# Mutating a helical minibinder against a Thermobifida dioxygenase domain

The binder covers a patch of short helices and loops on a Thermobifida protein containing an extradiol ring-cleavage dioxygenase class III subunit B domain. Prolines, leucines and a methionine make much of this surface nonpolar, with charged residues around the rim. The binder has 91 residues in three helices, and its second helix lies across the patch.

Target sequence: MITTAAVCPHPPLLLRELTGQQDAAAGLRDACRTVLGRVLRPPVEHVAVVGGAPAALGTRRPDLARGLPLSLRVAVRLLEEADWTGSVELHPVAEDAPVEECLRRGRELAAARRPTALLVAGDGSACRGPRAPGHLDARAHGFDGDLVDALREGDPARLAALDPETARELMVQGRAALQVLAGAAAERAAPPRPDVVYADDPYGVMYVVAEWRW

Starting binder: DIFEEAEDFAEEIEEEIEKLREEIKERKGDSGDLYEKLMLLFNLLNVFKGTLKEAKEYEKDKDDAEARSEAEYLLTNILFLAKQMRAIREE

Computed backbone of the complex, before any changes:
């Protein structure tokens, strides 16, 4: 069963081998470490990592030379930095996966019998300012507000309601993974206890760090 | 001038990011491979530009040997970041 979940963003800044001696993401890294420290406590025996994956043909980027999409590469690094030594299973999900497929995959993860923590790697929109990767889109703040509110309220139905086309247009790389979380959480009889410990948009991309505990 | 060269390089990367952004907008199918490349370049460029700005601040204190040493250290990091971005761009 899914006993806890963490949501962490996946900016490349969290990969120290890419940025050199400087830690440009120290505050974000601290937030992720804090949430993982809570989520990975006993009786958790297993971590299921969910992250968006491109459906595109192979690439030669350094992180993809190991066969991992960026989202999963970052998530695994965060687990290593949290000193997790237990079992890990990686679940890439196509970023363009239909909502019902994301929900179904969440239900399948929730069927696990061993106590499992779900680590969801996802970013919000990349369109929150003139210098953002997708430039400013007037819909970005509203979309991200709905996303963050769903996490703050512990409300799987609100995550499931995120519109895939709007998410694609706002360059959201995390919608599918968040909807896998929605599917897993909907199998629980009671709502989770939520906490959002970080929500900020450096460089115009929304990054959220959150936990759900049952 | 290493500062001028670094600024010229930043402009090259900004142009590559803009090309990727336009290609993502034009692609009707999955663009996840382009998004990953864009985000890699975008994130590293922001660190590069911040590091460059800091190095230039230390360089203003010409009479302080430790400030000059800090500027030189930061420029070493700038060269590392440039190498990473060149490798990503060539993929």
């Amino acid at each position: 069963m899914i006993t806890t979940a963490a949501v962490c963003p996946h900016p490349p800044l969290l990969l120290r081998e890419l940025t050199g001696q400087q830690d440009a993401a120290a505050g974000l890294r601290d937030a992720c470490r804090t949430v993982l420290g809570r989520v990975l406590r006993p009786p958790v025996e297993h971590v299921a990592v969910v992250g968006g994956a491109p459906a595109a043909l192979g690439t030669r980027r350094p992180d993809l030379a190991r066969g991992l999409p960026l989202s999963l590469r970052v998530a695994v690094r965060l687990l290593e930095e949290a000193d997790w030594t237990g079992s890990v299973e990686l679940h890439p999900v196509a970023e363009d996966a239909p909502v019902e497929e994301c929900l179904r995959r969440g239900r399948e993860l929730a069927a696990a019998r061993r106590p499992t923590a779900l680590l969801v790697a996802g970013d919000g929109s990349a369109c929150r300012g003139p210098r953002a990767p997708g430039h400013l889109d007037a819909r970005a703040h509203g979309f991200d507000g709905d996303l963050v509110d769903a996490l703050r309220e512990g409300d799987p139905a609100r995550l499931a309601a995120l519109d895939p086309e709007t998410a694609r247009e706002l360059m959201v790389q995390g919608r599918a993974a968040l909807q896998v979380l929605a599917g897993a959480a909907a199998e629980r009889a009671a709502p989770p206890r939520p906490d959002v410990v970080y929500a900020d948009d450096p460089y115009g991309v929304m990054y959220v760090v959150a936990e759900w505990r049952w | 001038d290493i500062f001028e060269e670094a600024e010229d390089f930043a402009e090259e990367i900004e142009e590559e990011i803009e090309k990727l952004r336009e290609e993502i907008k034009e692609r009707k199918g999955d663009s996840g491979d382009l998004y990953e490349k864009l985000m890699l370049l975008f994130n590293l460029l922001n660190v590069f530009k911040g590091t460059l700005k800091e190095a230039k601040e230390y360089e203003k204190d010409k009479d302080d040997a430790e400030a000059r040493s800090e500027a030189e250290y930061l420029l070493t990091n700038i060269l590392f970041l440039a190498k990473q971005m060149r490798a990503i761009r060539e993929e």

All structures and binding changes here are computed predictions, not experimental observations. Each variant is built on the best design so far and compared with it. Mutations are always in the binder.

## 1. I24V+L40A+T51V+L81M

Binder Ile24 grazes target Met171, Leu40 rests on target Pro12, Thr51 hydrogen-bonds to target Gln22, and Leu81 meets target Thr19. The resulting binder is predicted to be about as tight as the starting design, which is retained.

Ala40 still reaches the proline, Val24 and Val51 lie against their predecessors' partners, and Met81 makes only glancing contact. Small gains and losses may cancel.

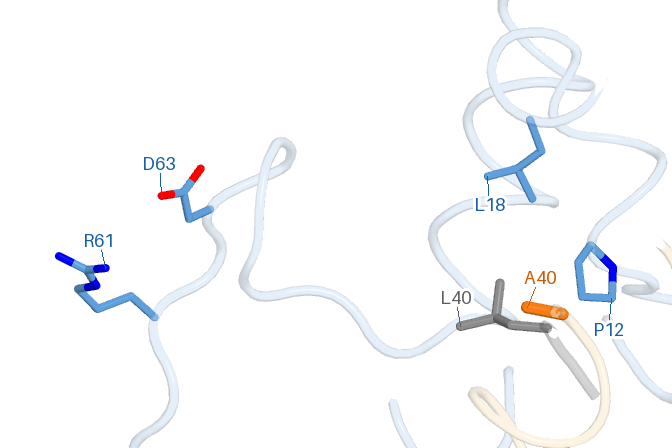
L40A near target Pro12 and Leu18, with the old side chain gray, the new one orange and target residues blue. Each close-up shows one of several predicted models, with close polar atoms joined by dashes; the discussion ignores those that don't recur across predictions.

## 2. D30F+L38I+N77V+F80D

Binder Asp30 sits near the like-charged target Asp96, and Leu38 touches target Pro133. Asn77 brushes target Gln21 and Gln22, while Phe80 covers target Thr19 and Gly20. Introducing these mutations lowers predicted binding, and they are dropped.

The binder shifts, bringing Phe30 against target Arg168 and Met171. Ile38 keeps its contact, but Val77 and Asp80 find no lasting partner. Losing the aromatic cover at position 80 plausibly contributes.

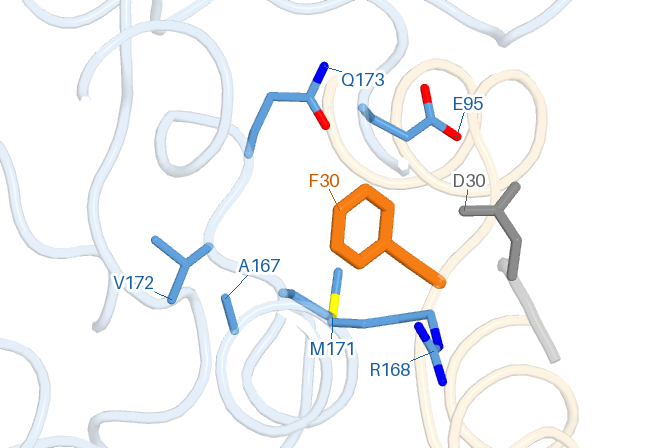
D30F near target Glu95, Arg168 and Met171, with the old binder laid onto the new pose.

## 3. D33G+L38I+L44F+Q84E

Binder Asp33 skims target Pro54, Leu38 meets target Pro133, Leu44 lies on target Leu18 and Thr19, and Gln84 grazes target Glu17 and Leu18. Predicted affinity goes down sharply, so the starting design stays.

Phe44 now meets target Arg16, with which Glu84 forms a salt bridge, while neighboring binder residues lose hold of target Thr19, Gly20 and Gln22. The ring may be too bulky here, and glycine may also weaken the second helix.

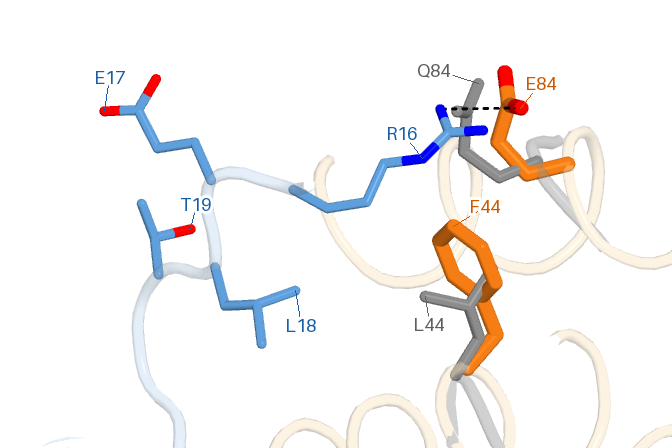
L44F+Q84E beside target Arg16, Glu17, Leu18 and Thr19.

## 4. E36R+E91V

Binder Glu36 lies against target Pro54 and Leu70 and hydrogen-bonds to the Leu70 backbone. Glu91, at the binder's end, has no stable contact. The pair yields a binder modelled to grip far less firmly, and it is discarded.

Arg36 loses those contacts and approaches the positive target Arg73, while Val91 stays clear of the target. The charge reversal is the likely cause, since it removes a hydrogen-bond acceptor and adds repulsion.

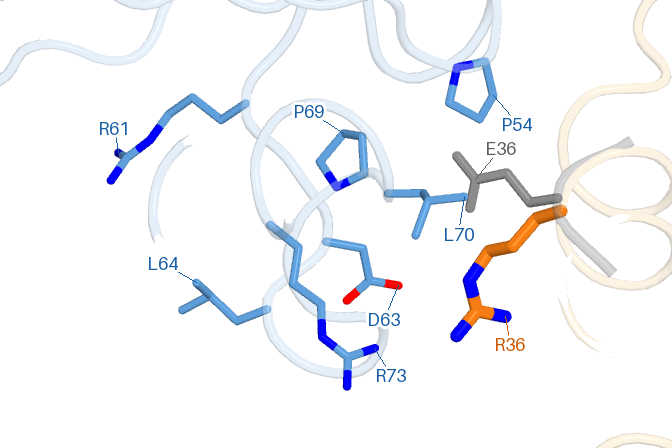
E36R among target Pro54, Leu70 and Arg73.

## 5. F42H+N43S

Binder Phe42 touches target Ala132, Pro133 and Tyr203, and Asn43 sits against target Pro12 and Leu13. Judged against the starting design, the pair confers improved predicted binding, and both mutations are carried forward.

His42 gives up the tyrosine but hydrogen-bonds to the backbone of target Arg131. Ser43 keeps the same partners with less polar bulk, which may suit that nonpolar spot. Either change could account for the gain.

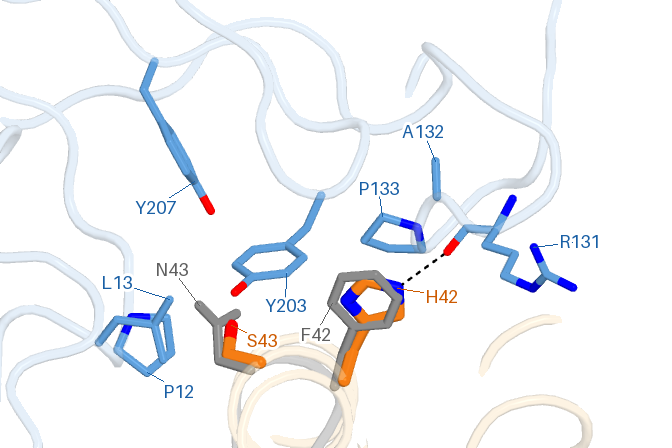
F42H+N43S with target Pro12, Leu13, Arg131, Pro133 and Tyr203.

## 6. L38M+H42F

Binder Leu38 and His42 both touch target Pro133, and the histidine also bonds to the target Arg131 backbone. This variant is predicted to bind about as tightly as the best design so far, and is not adopted.

Met38 keeps the proline contact, and Phe42 trades the hydrogen bond for target Tyr203. Histidine therefore seems dispensable. Ser43 may explain the earlier gain, although Met38 clouds the comparison.

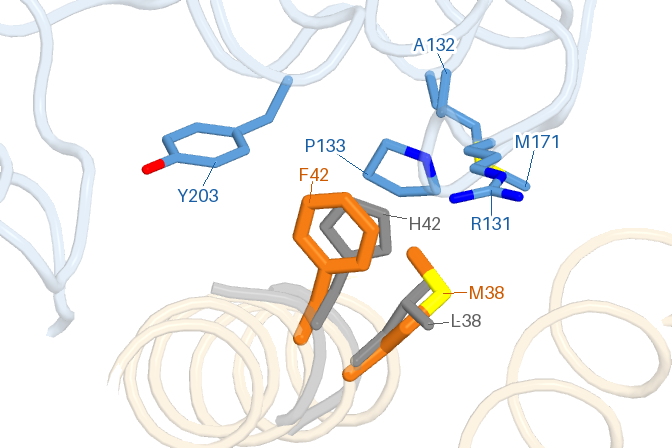
L38M+H42F near target Arg131, Pro133 and Tyr203.

## 7. E18N+R21Q+D30M+L38Y

Binder Glu18 and Arg21 hydrogen-bond to target His135, and Arg21 also bonds to the backbone of target Pro133, where Leu38 rests. Asp30 now lies along target Pro54 and Ala55. Introducing the set greatly lowers computed binding, and it is rejected.

Asn18, Gln21 and Tyr38 form new hydrogen bonds along target Pro130 to Ala132, and Met30 moves toward target Arg168. However, binder His42 loses target Pro133 and Ser43 loses target Pro12. The tyrosine may crowd the second helix out of place.

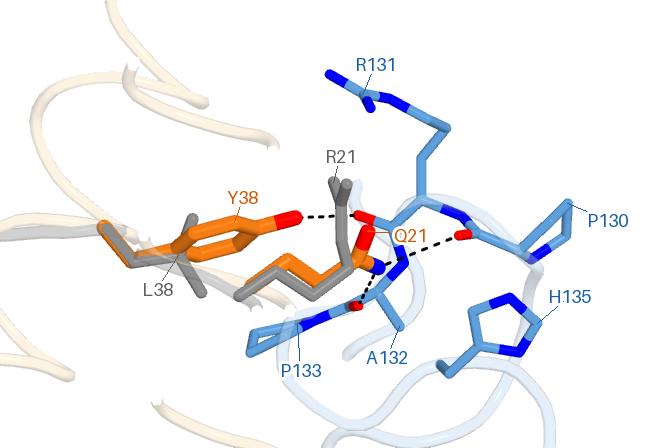
R21Q+L38Y along target Pro130 to Pro133 and His135, with the old binder laid onto the new pose.

## 8. M39W+L44R

Binder Met39 contacts target Pro133, and Leu44 covers target Leu18 and Thr19. Predicted affinity falls steeply, and neither mutation is kept.

The variant cannot be placed reliably on the target, so contacts offer no explanation. A bulky ring and a charge in a nonpolar site are both plausible burdens.

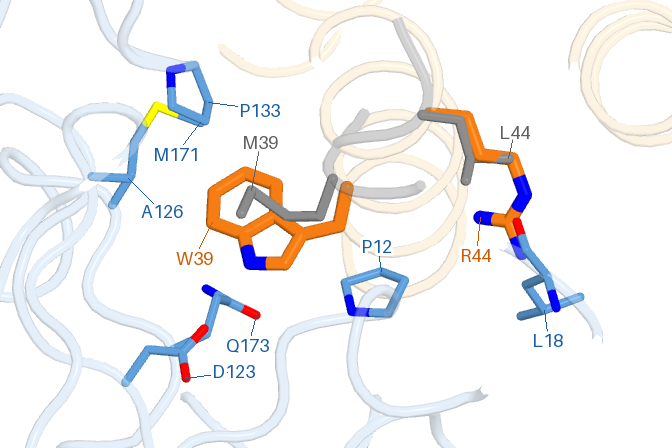
M39W+L44R with target Pro12, Leu18, Pro133 and Met171.

## 9. D30E+Q84L

Binder Asp30 hydrogen-bonds to the backbone of target Ala55, and Gln84 to that of target Glu17. The pair yields a binder expected to grip less firmly, so the best design so far stands.

Glu30 ends up near the negative target Asp96. Leu84 touches target Leu18, but its side chain cannot hydrogen-bond. Losing both backbone bonds probably outweighs the added nonpolar contact.

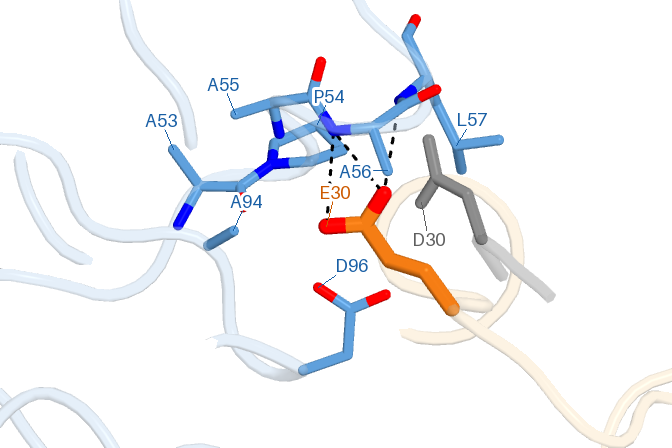
D30E near target Pro54, Ala55 and Asp96.

## 10. R21S+D30W

Binder Arg21 engages target Pro133, Gly134 and His135, while Asp30 lies on target Pro54 and Ala55. Against the best design so far, the pair confers essentially no change in predicted binding, and it is set aside.

Ser21 preserves the bond to the proline backbone, and binder Lys25 picks up target Gly134. Trp30 settles against target Glu95, Arg168 and Gln173. These new contacts may offset those lost.

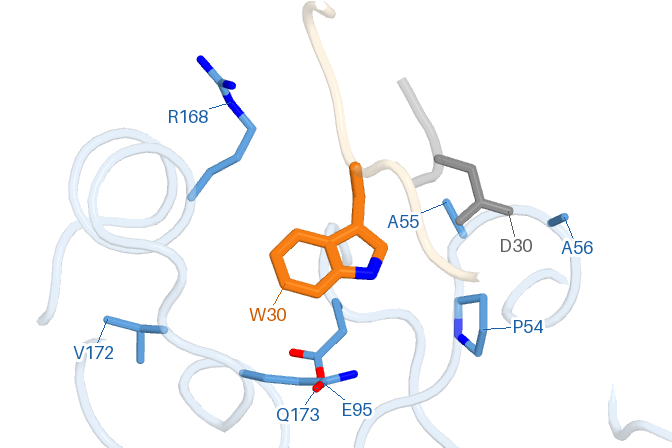
D30W with target Pro54, Ala55, Glu95, Arg168 and Gln173.

## 11. M39W+F80L

Binder Met39 meets target Pro133, and Phe80 lies over target Thr19 and Gly20. The resulting binder is predicted to be looser, and is not kept.

Trp39 reaches widely, touching target Pro12, Ala126 and Met171 and hydrogen-bonding to target Asp123, whereas Leu80 falls out of contact. Both replacements of Phe80 have now lost its contacts, suggesting that its ring matters, though tryptophan may carry its own cost.

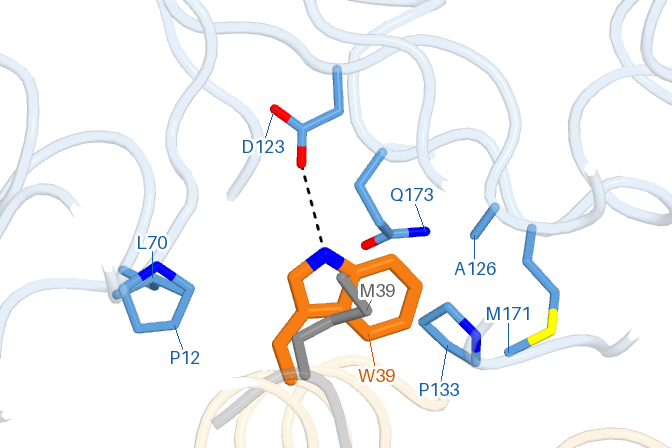
M39W among target Pro12, Asp123, Ala126, Pro133 and Met171.

## 12. Y35R+L38I

Binder Tyr35 leans on target Met171 and Gln173, and Leu38 on target Pro133. Introducing the pair leaves modelled binding roughly intact, and the best design so far is unchanged.

Arg35 hydrogen-bonds to the backbone of target Arg168, perhaps compensating for their like charges. Ile38 keeps its contact, so isoleucine alone is unlikely to explain the losses in variants 2 and 3.

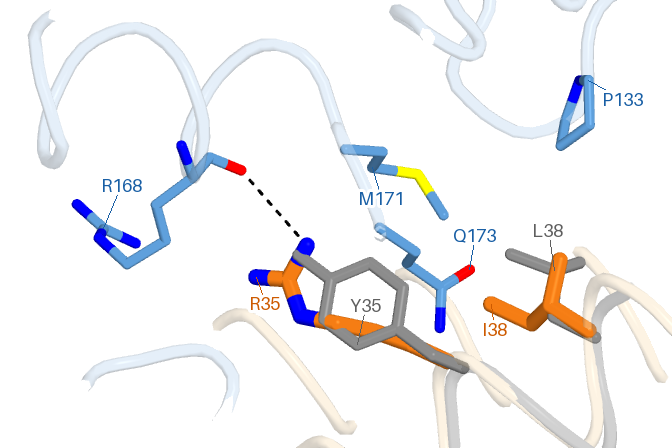
Y35R+L38I with target Pro133, Arg168, Met171 and Gln173.

## 13. D33I+L44V+N46I+K49E

Binder Asp33 and Lys49 have no persistent partners, Leu44 covers target Leu18 and Thr19, and Asn46 touches target Tyr203. Predicted affinity goes up, and the whole set is carried forward.

Ile33 gains target Pro54, Val44 keeps target Leu18, and Ile46 offers the tyrosine a nonpolar surface. Glu49 forms a salt bridge with target Arg131, which the lysine sat near in the starting design. Better matching of both charge and hydrophobicity probably helps, but no single mutation can be credited.

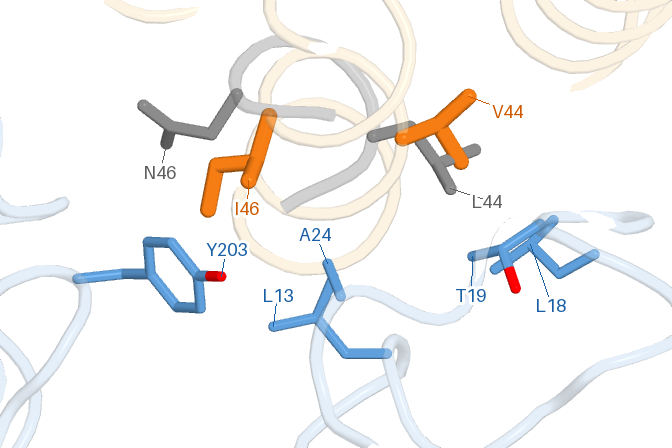
L44V+N46I with target Leu13, Leu18, Thr19 and Tyr203.

## 14. K25Q+E36K+H42E+Q84R

Binder Lys25 grazes target Gly134. Glu36, His42 and Gln84 hydrogen-bond to the target backbone at Leu70, Arg131 and Glu17–Leu18, respectively. The set yields a binder computed to grip far less firmly, and it is dropped.

No dependable bound arrangement emerges, so the cause is uncertain. Lys36 repeats the charge reversal of variant 4, making it one suspect.

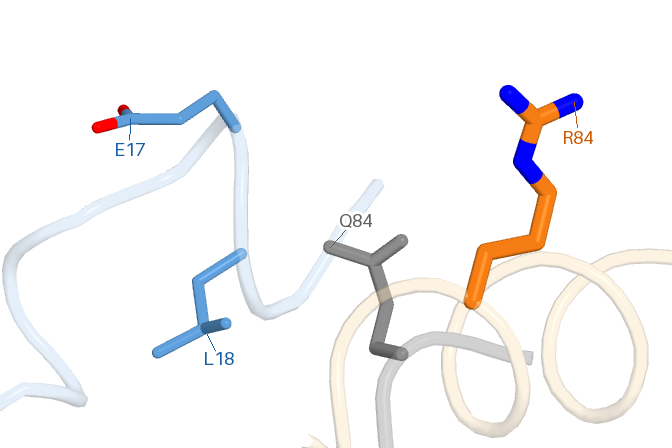
Q84R beside target Glu17 and Leu18, with the variant laid onto the earlier design's pose.

## 15. E18Q+R21N+L38F+L74M

Binder Glu18 brushes target His135, Arg21 engages target Pro133 to His135, Leu38 rests on target Pro133, and Leu74 skims target Gln22. Judged against the best design so far, the set confers greatly diminished predicted binding and is rejected.

The binder shifts. Phe38 reaches target Ala126 and Met171, Asn21 bonds to the target Gly134 backbone, Gln18 remains marginal, and Met74 loses contact. Binder Met39 leaves target Pro133, suggesting that a ring at position 38 again displaces its neighbors.

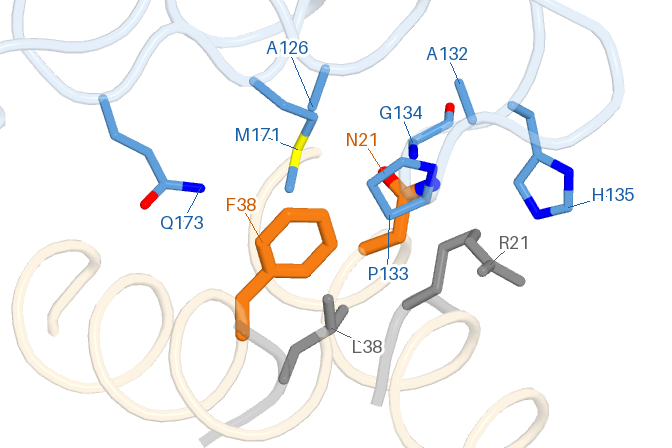
R21N+L38F near target Ala126, Pro133, Gly134 and Met171.

## The resulting design

Variant 13 is the best overall, carrying D33I+F42H+N43S+L44V+N46I+K49E. It is predicted to bind better than the start, with a confidently modelled interface.

Final binder: DIFEEAEDFAEEIEEEIEKLREEIKERKGDSGILYEKLMLLHSVLIVFEGTLKEAKEYEKDKDDAEARSEAEYLLTNILFLAKQMRAIREE

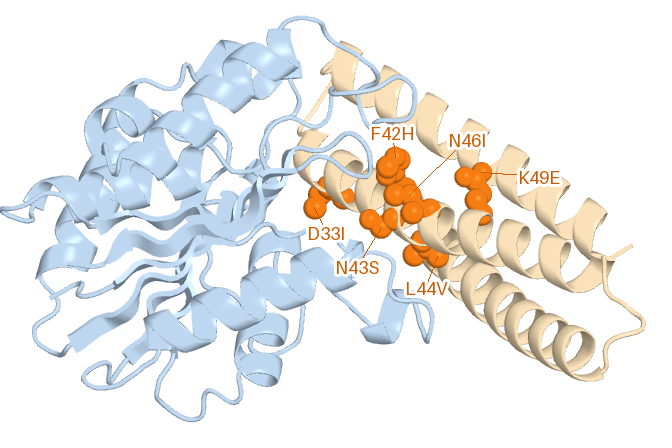
The final complex, with the target pale blue, the binder pale orange and side chains that differ from the start as orange spheres.

## What this target wants from a binder

The predictions favor a second helix with modest side chains against the target's nonpolar patches. That means leucine, isoleucine or methionine at binder position 38 and methionine at 39 against target Pro133, serine at 43 against target Pro12 and Leu13, and valine or leucine at 44 against target Leu18. Isoleucines at 33 and 46 suit target Pro54 and Tyr203, and position 42 accepts histidine or phenylalanine.

Around that core, they favor binder Glu36 at the target Leu70 backbone, Glu49 opposite target Arg131, Phe80 over target Gly20, and Gln84 at the target Glu17–Leu18 backbone. Binder Arg21 holds the target Pro133 loop, although serine is tolerated there alongside Trp30.

The clearest thing to avoid is positive charge at binder position 36. Aromatic rings at 38, tryptophan at 39, phenylalanine or arginine at 44, and replacement of Phe80 or Gln84 also accompany weaker predicted binding, though always together with other mutations.